# Side-chain changes in a minibinder against rubredoxin

The target is rubredoxin from Prosthecochloris.

Target sequence: MNFLPSQSLYKHESAAVCADMQQMAIRLRQQRHVIISKKHRRRIIMEKWVCEPCGYVYDPEVGDPDNGIEPGTAFEDLPDDWVCPVCGVDKTLFEKES

Starting binder sequence: SAAMAKFRAKVRKKAKKKGSKKDIVNIIVDAVLDMPEEEQKELYPMFPERLVERILEKKAERS

The two are predicted to dock like this:
């Protein structure tokens, strides 16, 4: 007669597959939260800077794309020869926005 | 824009003379006012409010 452990194997395979799927879902959810947290931390640490003479606001989230500065570039990372796109003064005349 | 590039070049030229950093606002405003009025009209929409206010104050003083 059929002593194949098909009922036992079916039960164990079903339970093992369910546990594996739950573990994969937990890993995917954890990885998703890590990615989201990294984005928020970067945004929090980038401050706006104001050209004191003219009032232009450098916003790191916008950058200065027309002059080769991509969005996400901190003011501190701007080239030393970068100037205000409005009035042309250098970075030394910029102030952090409070 | 070509008017903005001319404006910035004037600012840098004026700032390189015996310029003090304390006079930079006057240098910027004078650079705008030294341009033809047609070019000034092209610039104003691109200027932050602070710069526009400073230009208008200087114009009122010259009247």
């Amino acid at each position: 007669m059929n002593f194949l452990p098909s009922q036992s194997l079916y039960k164990h395979e079903s339970a093992a597959v369910c546990a594996d799927m739950q573990q994969m879902a937990i890993r995917l959810r954890q990885q998703r939260h890590v990615i989201i947290s990294k984005k928020h931390r970067r945004r929090i640490i980038m401050e706006k800077w104001v050209c004191e003479p003219c009032g232009y606001v450098y916003d790191p989230e916008v950058g200065d794309p027309d002059n080769g500065i991509e969005p996400g570039t901190a003011f501190e990372d701007l080239p030393d020869d970068w100037v205000c796109p409005v009035c042309g003064v250098d970075k030394t005349l910029f102030e952090k926005e409070s | 824009s070509a008017a903005m590039a001319k404006f910035r070049a004037k600012v840098r030229k004026k700032a390189k003379k015996k310029g003090s950093k304390k006079d930079i606002v006057n240098i910027i405003v004078d650079a705008v006012l030294d341009m033809p009025e047609e070019e000034q009209k092209e610039l104003y929409p691109m200027f932050p409010e602070r710069l526009v206010e400073r230009i208008l104050e200087k114009k009122a003083e010259r009247s």

All structures and binding effects here are computed, not measured, so they may be mistaken.

## 1. Arginine 50 to leucine, arginine 54 to tyrosine

The starting binder is the first template. Its Arg50 hydrogen-bonds to the backbone of target Glu52 and lies against Cys54 and Gly55. Its Arg54 forms a salt bridge with target Glu52 and hydrogen-bonds to the backbone there and at Pro53.

Replacing both is predicted to destabilize the complex severely, and no reliable binding mode emerges. Neither new side chain is positively charged, so lost polar anchoring is a likely cause.

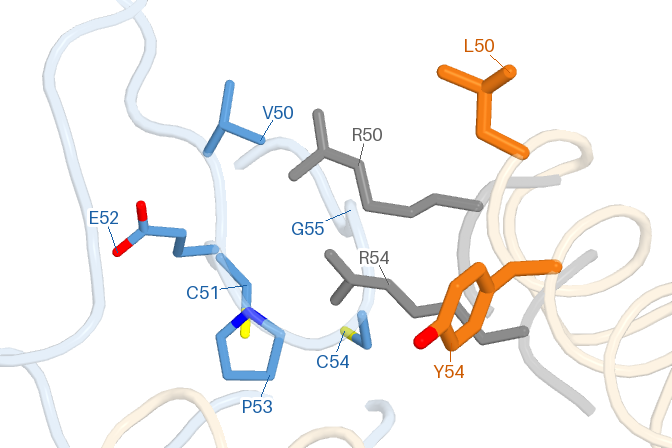
Arginine 50 to leucine and arginine 54 to tyrosine near target Glu52 to Gly55, with old side chains gray, new ones orange and the target blue. The close-ups each come from a single predicted structure, whose polar contacts are dashed; the description keeps to bonds found in a majority of the models.

## 2. Valine 11 to leucine, isoleucine 28 to leucine

Binder Val11, in helix 1, grazes target Cys87, while Ile28, in helix 2, rests on target Pro53 and Cys87.

The variant is predicted to bind far more weakly, and its placement is uncertain. Both changes preserve hydrophobicity, which suggests a problem of shape, though this pair alone cannot show where.

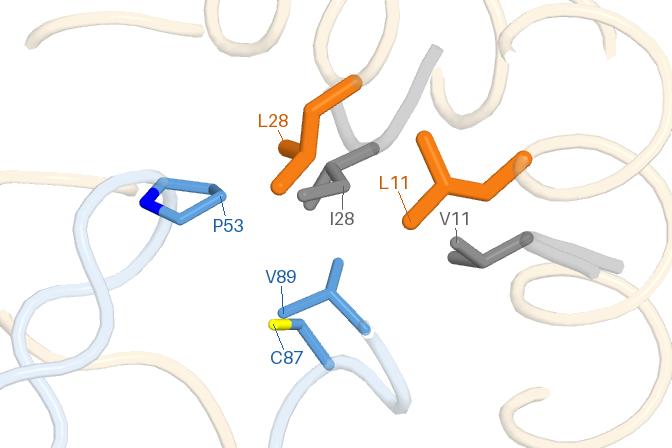
Valine 11 to leucine and isoleucine 28 to leucine, with target Pro53, Cys87 and Val89.

## 3. Arginine 12 to serine, proline 48 to valine

Binder Arg12 just reaches target Val83 and Gly88. Pro48, in a binder loop, nestles against target Cys54, Gly55, Tyr56 and Val86.

Together the changes are predicted to be very harmful, leaving no dependable model of the complex. Proline's rigid ring may shape the loop to fit this surface, but its role is not tested separately.

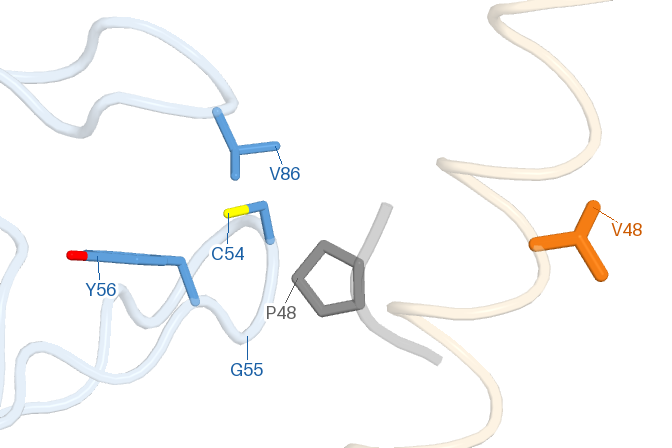
Proline 48 to valine, overlaid on the template's pose beside target Cys54, Gly55, Tyr56 and Val86.

## 4. Methionine 4 to glutamine, arginine 50 to phenylalanine

Binder Met4, in helix 1, leans on target Val86, and binder Arg50 bonds to the backbone of target Glu52.

This pair is predicted to be strongly deleterious, with no trustworthy contacts to inspect. Either change could be responsible: glutamine puts a polar group by a greasy valine, and phenylalanine cannot donate arginine's hydrogen bond.

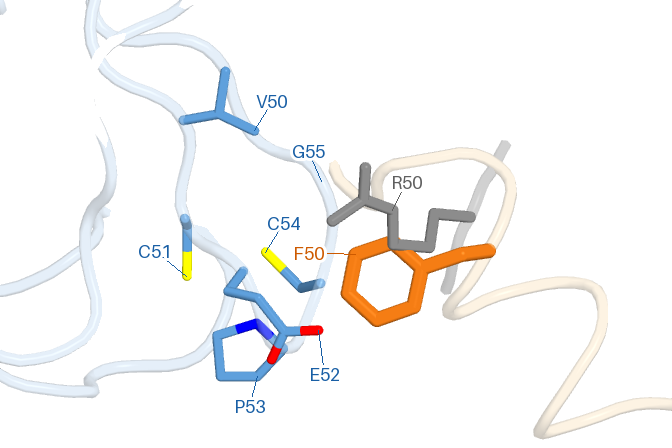
Arginine 50 to phenylalanine, overlaid on the template's pose near target Glu52, Cys54 and Gly55.

## 5. Isoleucine 24 to alanine

Ile24, in the binder's second helix, covers a hydrophobic patch made of target Pro53, Val89 and Leu93.

Alanine is predicted to destabilize the complex greatly, and the binder no longer docks convincingly. A lone methyl group is probably too small to cover the patch.

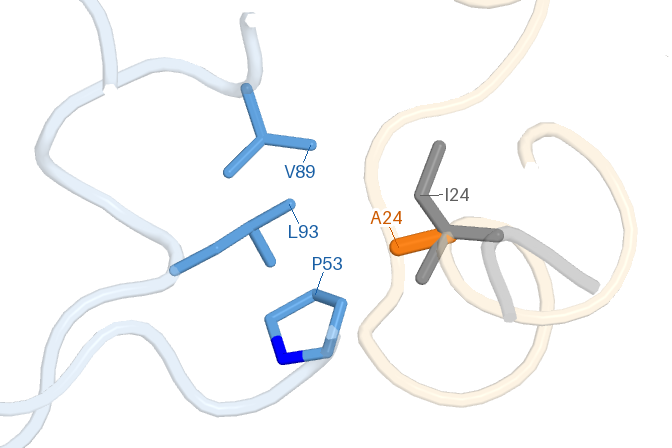
Isoleucine 24 to alanine, facing target Pro53, Val89 and Leu93.

## 6. Valine 11 to serine, arginine 12 to lysine

Both binder residues make only light contact, Val11 with target Cys87 and Arg12 with target Val83 and Gly88.

The prediction is weaker binding. Ser11 still brushes target Cys87, but Lys12 has no lasting contact, and binder Ile24 loses its packing with target Pro53 and Val89. These peripheral positions may therefore influence how helix 2 sits.

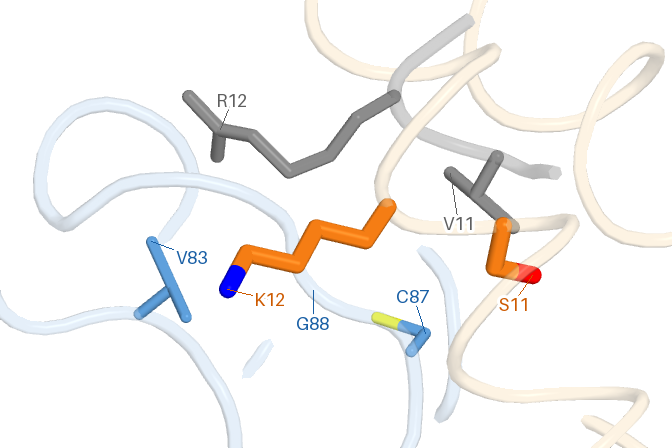
Valine 11 to serine and arginine 12 to lysine, near target Val83, Cys87 and Gly88.

## 7. Phenylalanine 7 to tyrosine

Binder Phe7, in helix 1, lies against target Val86 and Cys87. Tyrosine adds one hydroxyl to the ring.

That addition is predicted to be highly harmful, and the bound arrangement becomes unclear. The hydroxyl may crowd the site or be shielded from water without gaining a partner.

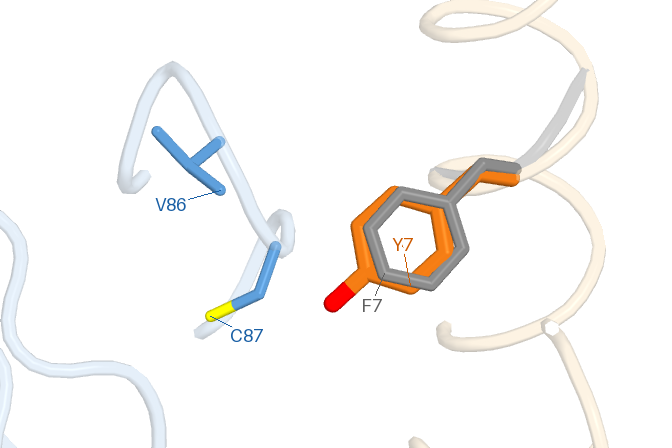
Phenylalanine 7 to tyrosine, overlaid on the template's pose at target Val86 and Cys87.

## 8. Isoleucine 28 to leucine

Binder Ile28, which touches target Pro53 and Cys87, now changes with Val11 left in place.

This variant is predicted to bind more tightly and becomes the template. Leu28 meets the same target residues, so contacts alone do not explain the gain; leucine may fit them better or favor the helix. The setback in variant 2 thus seems to come from Leu11 or from combining the two leucines.

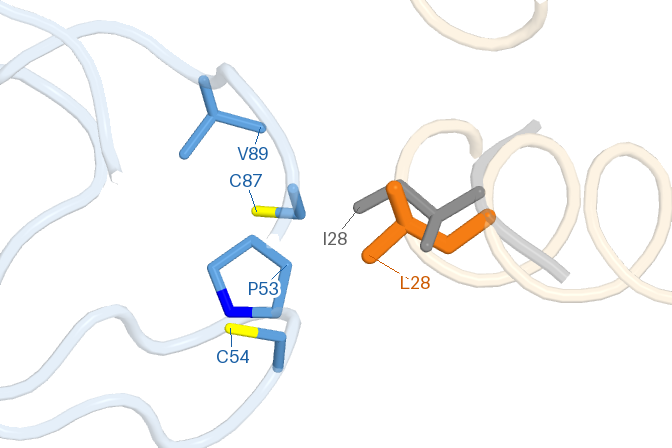
Isoleucine 28 to leucine, among target Pro53, Cys54, Cys87 and Val89.

## 9. Leucine 28 to phenylalanine, phenylalanine 47 to leucine

The binder's new Leu28 sits on target Pro53 and Cys87, and its loop residue Phe47 contacts target Val86.

The exchange is predicted to be severely deleterious and yields no credible docking. A ring may be too bulky at 28, or leucine too short at 47.

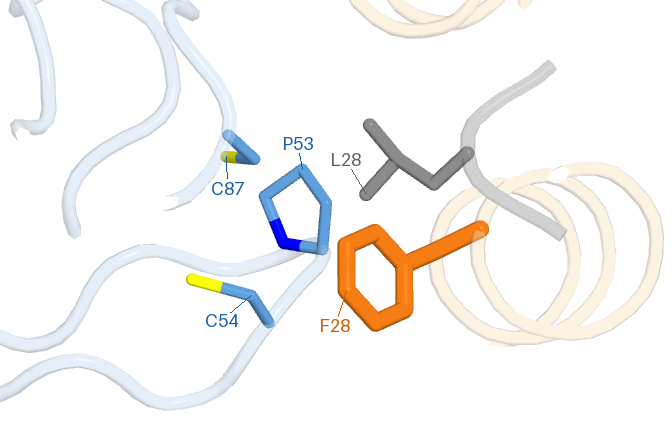
Leucine 28 to phenylalanine, beside target Pro53, Cys54 and Cys87.

## 10. Phenylalanine 7 to tyrosine, leucine 51 to valine

In this template, binder Phe7 touches target Cys87. Binder Leu51, in helix 4, presses against target Cys54, and their backbones share a hydrogen bond.

Much weaker binding is predicted, without a well-defined complex. Tyr7 is already suspect, and valine, shorter and less suited to helices, could also disturb the backbone pairing.

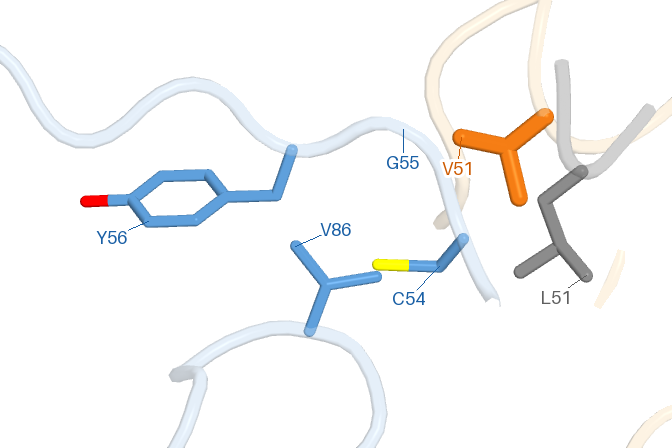
Leucine 51 to valine, with target Cys54, Gly55, Tyr56 and Val86.

## 11. Methionine 4 to valine

The long, flexible side chain of binder Met4 extends to target Val86.

Valine is predicted to destabilize the complex substantially. Val4 makes no consistent contact, and binder Arg8 and Pro48 also come off target Val86, although binder Met46 now meets it. Position 4 apparently needs reach as well as hydrophobicity.

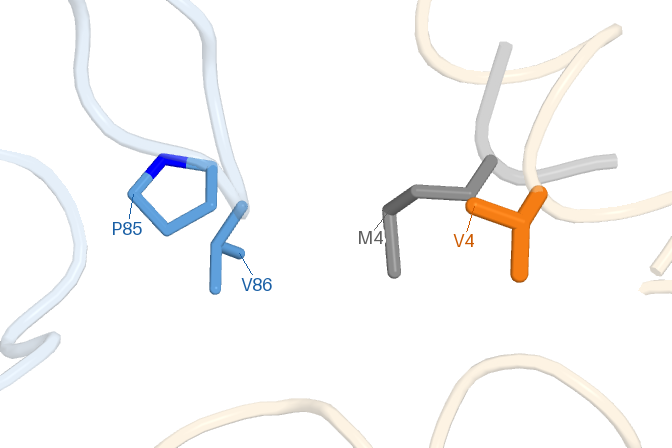
Methionine 4 to valine, near target Pro85 and Val86.

## 12. Leucine 51 to phenylalanine

Binder Leu51 engages target Cys54 through both packing and a backbone hydrogen bond.

The change is predicted to be very harmful. Phe51 still touches Cys54, but the hydrogen bond is gone. Binder Arg50, Arg8 and Lys21 also lose their packing with target Cys54, Val86 and Leu93, respectively. The larger ring probably wedges the backbones apart.

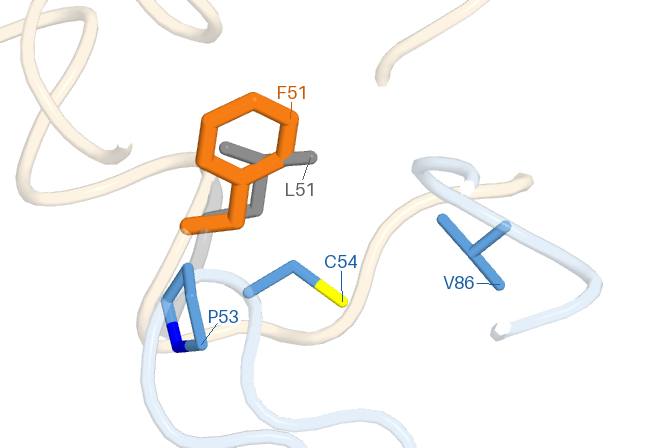
Leucine 51 to phenylalanine, next to target Pro53, Cys54 and Val86.

## 13. Arginine 8 to glutamine

Binder Arg8, in helix 1, hydrogen-bonds to the backbone of target Pro85 and runs along Val86 and Cys87.

Glutamine is predicted to be neutral, and the template keeps arginine. Gln8 bonds to the backbones of target Pro85 and Val86 and still lies against Val86, though not Cys87. The added bond may offset the lost packing, so a positive charge seems dispensable in this template.

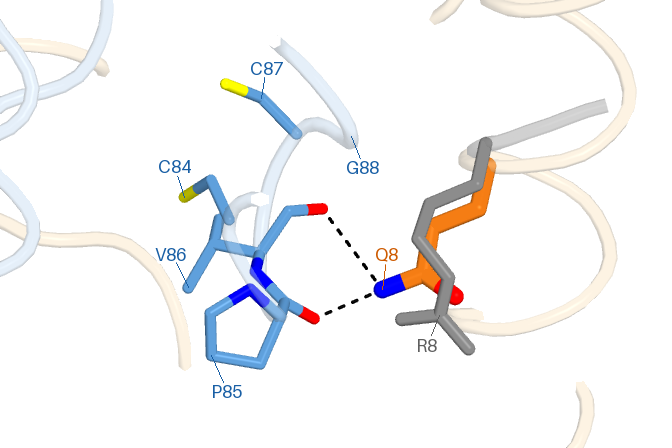
Arginine 8 to glutamine, along target Cys84 to Gly88.

## 14. Phenylalanine 7 to tyrosine

Binder Phe7, resting on target Cys87, now changes alone in the Leu28 template.

Tyrosine is again predicted to be deleterious, though less drastically than in variant 7. Tyr7 only skims target Val86 and Cys87. Binder Arg8 gains packing with target Pro85, but binder Lys21 leaves target Leu93, and binder Arg54 loses its bond to the backbone of target Glu52. Accommodating the hydroxyl may shift the whole binder.

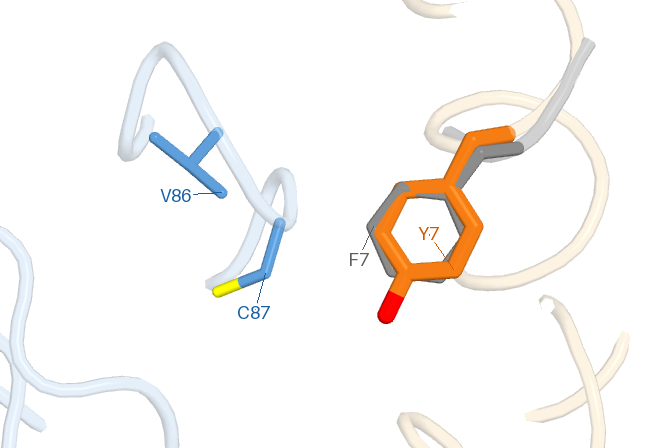
Phenylalanine 7 to tyrosine, beside target Val86 and Cys87.

## 15. Isoleucine 24 to proline, leucine 51 to tyrosine

Here binder Ile24 contacts target Pro53, while binder Leu51 pairs with target Cys54.

The variant is predicted to bind far more weakly and cannot be placed with confidence. Proline may distort helix 2, and tyrosine brings the kind of bulk seen at 51 in variant 12.

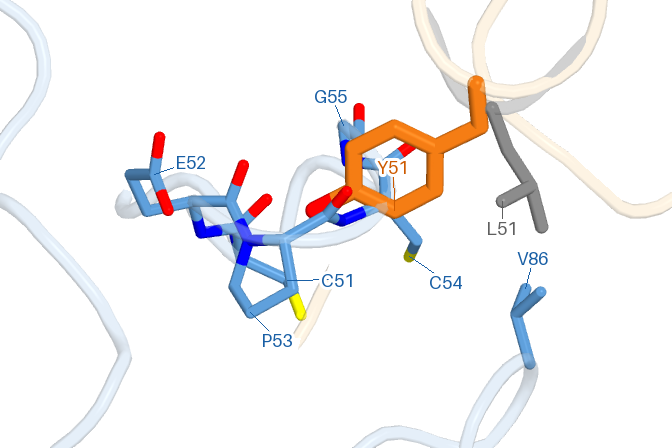
Leucine 51 to tyrosine, overlaid on the template's pose near target Pro53, Cys54 and Val86.

## 16. Lysine 6 to arginine, isoleucine 24 to tryptophan

Binder Lys6, in helix 1, has no regular partner on the target. Binder Ile24 rests on target Pro53.

These changes are predicted to stabilize the complex, and both enter the template. Trp24 spans target Pro53, Val89 and Leu93, while Arg6 stays out of steady contact. Binder Phe7 gains packing with target Val86, and binder Arg8 with target Pro85 and Gly88. Binder Lys21 and Val25 give up target Leu93 and Pro53, respectively. Broad coverage by the indole ring is the likeliest explanation and fits the alanine result, but a contribution from Arg6 cannot be excluded.

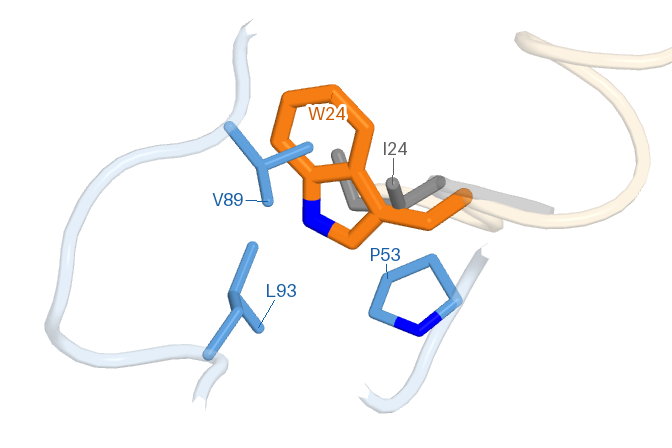
Isoleucine 24 to tryptophan, facing target Pro53, Val89 and Leu93.

## 17. Arginine 8 to glutamine, methionine 46 to histidine

Binder Arg8 now lies along target Pro85 through Gly88, still bonded to the Pro85 backbone. Binder Met46, in helix 3, makes no persistent contact.

The pair is predicted to be harmful. Gln8 bonds to the backbones of target Pro85 and Val86 but lacks arginine's packing. His46 only grazes target Val86, and binder Phe7 loses its packing there. Arginine may have more to lose than in variant 13, or histidine may carry the cost.

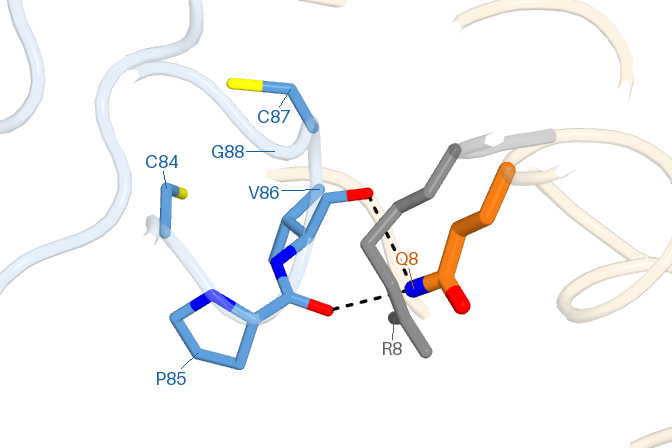
Arginine 8 to glutamine, with target Pro85, Val86, Cys87 and Gly88.

## 18. Alanine 15 to leucine

Binder Ala15, in helix 1, has no sustained contact with the target.

Leucine is predicted to be strongly deleterious. It also stays clear of the target, and the contacts offer no explanation. One possibility is crowding within the binder's own fold.

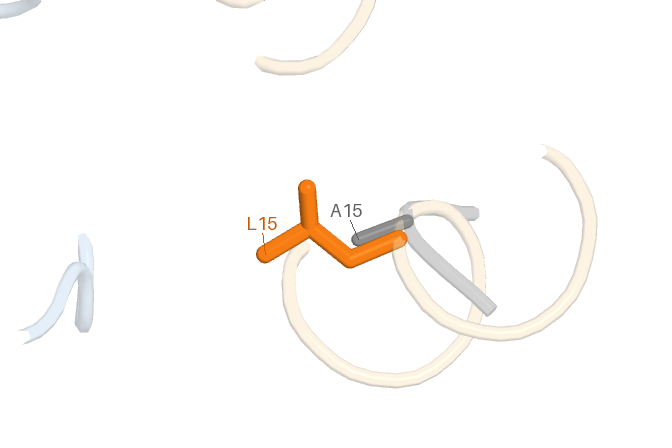
Alanine 15 to leucine, with no target residue near enough to draw.

## 19. Phenylalanine 7 to tyrosine, arginine 8 to glutamine

Binder Phe7 covers target Val86 and Cys87, and its neighbor Arg8 follows the target loop from Pro85 to Gly88.

Changing both is predicted to destabilize the complex sharply. Tyr7 hardly reaches target Val86, Gln8 offers only hydrogen bonds to the backbones of target Pro85 and Val86, and binder Met4 slips off Val86. Those bonds seem unable to replace so much packing.

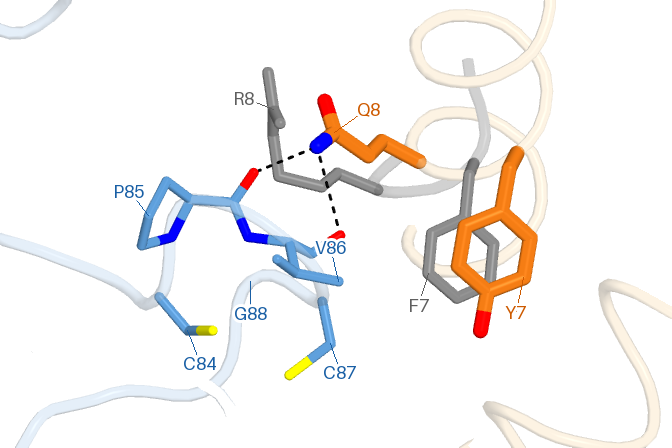
Phenylalanine 7 to tyrosine and arginine 8 to glutamine, along target Cys84 to Gly88.

## The best design and what the target wants

Variant 16 is the best overall, carrying lysine 6 to arginine, isoleucine 24 to tryptophan and isoleucine 28 to leucine. It is predicted to bind far more tightly than the starting binder, with a confidently modelled interface.

Final sequence: SAAMARFRAKVRKKAKKKGSKKDWVNILVDAVLDMPEEEQKELYPMFPERLVERILEKKAERS

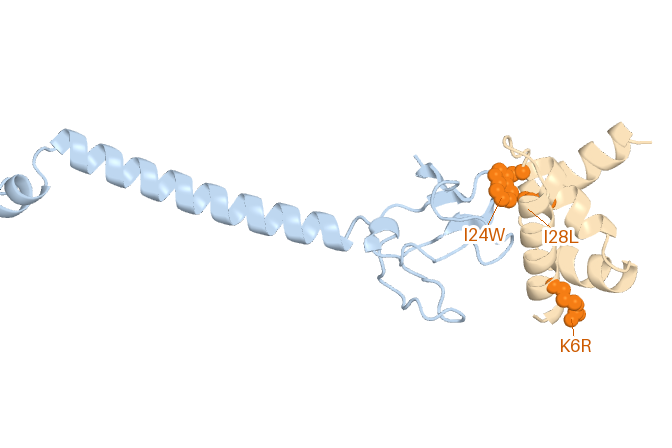
The whole final complex, with the target pale blue, the binder pale orange, and binder Arg6, Trp24 and Leu28 as orange spheres.

The predictions favor closely fitted hydrophobic side chains over the target loops around Cys54 and Cys87. That means a broad residue at binder position 24 for target Pro53, Val89 and Leu93, and leucine at 28 for target Pro53, Cys54 and Cys87. Around target Val86, they favor keeping the binder's long Met4 and nonpolar Phe7. Binder Phe47 and Pro48 complete that enclosure, though neither is changed alone.

The favored polar contacts go mostly to the target's backbone: binder Arg8 to Pro85, binder Arg50 and Arg54 around Glu52, and the main chain of binder Leu51 to Cys54. Binder Arg54 also pairs with the charge of target Glu52.

Within the binder, the predictions argue against shortening residues 4 or 24, adding a hydroxyl at 7, or putting an aromatic ring at 51. Glutamine at 8 is at best predicted to be harmless. They also favor leaving Val11, Arg12 and Ala15 alone, even though these make little or no contact with the target.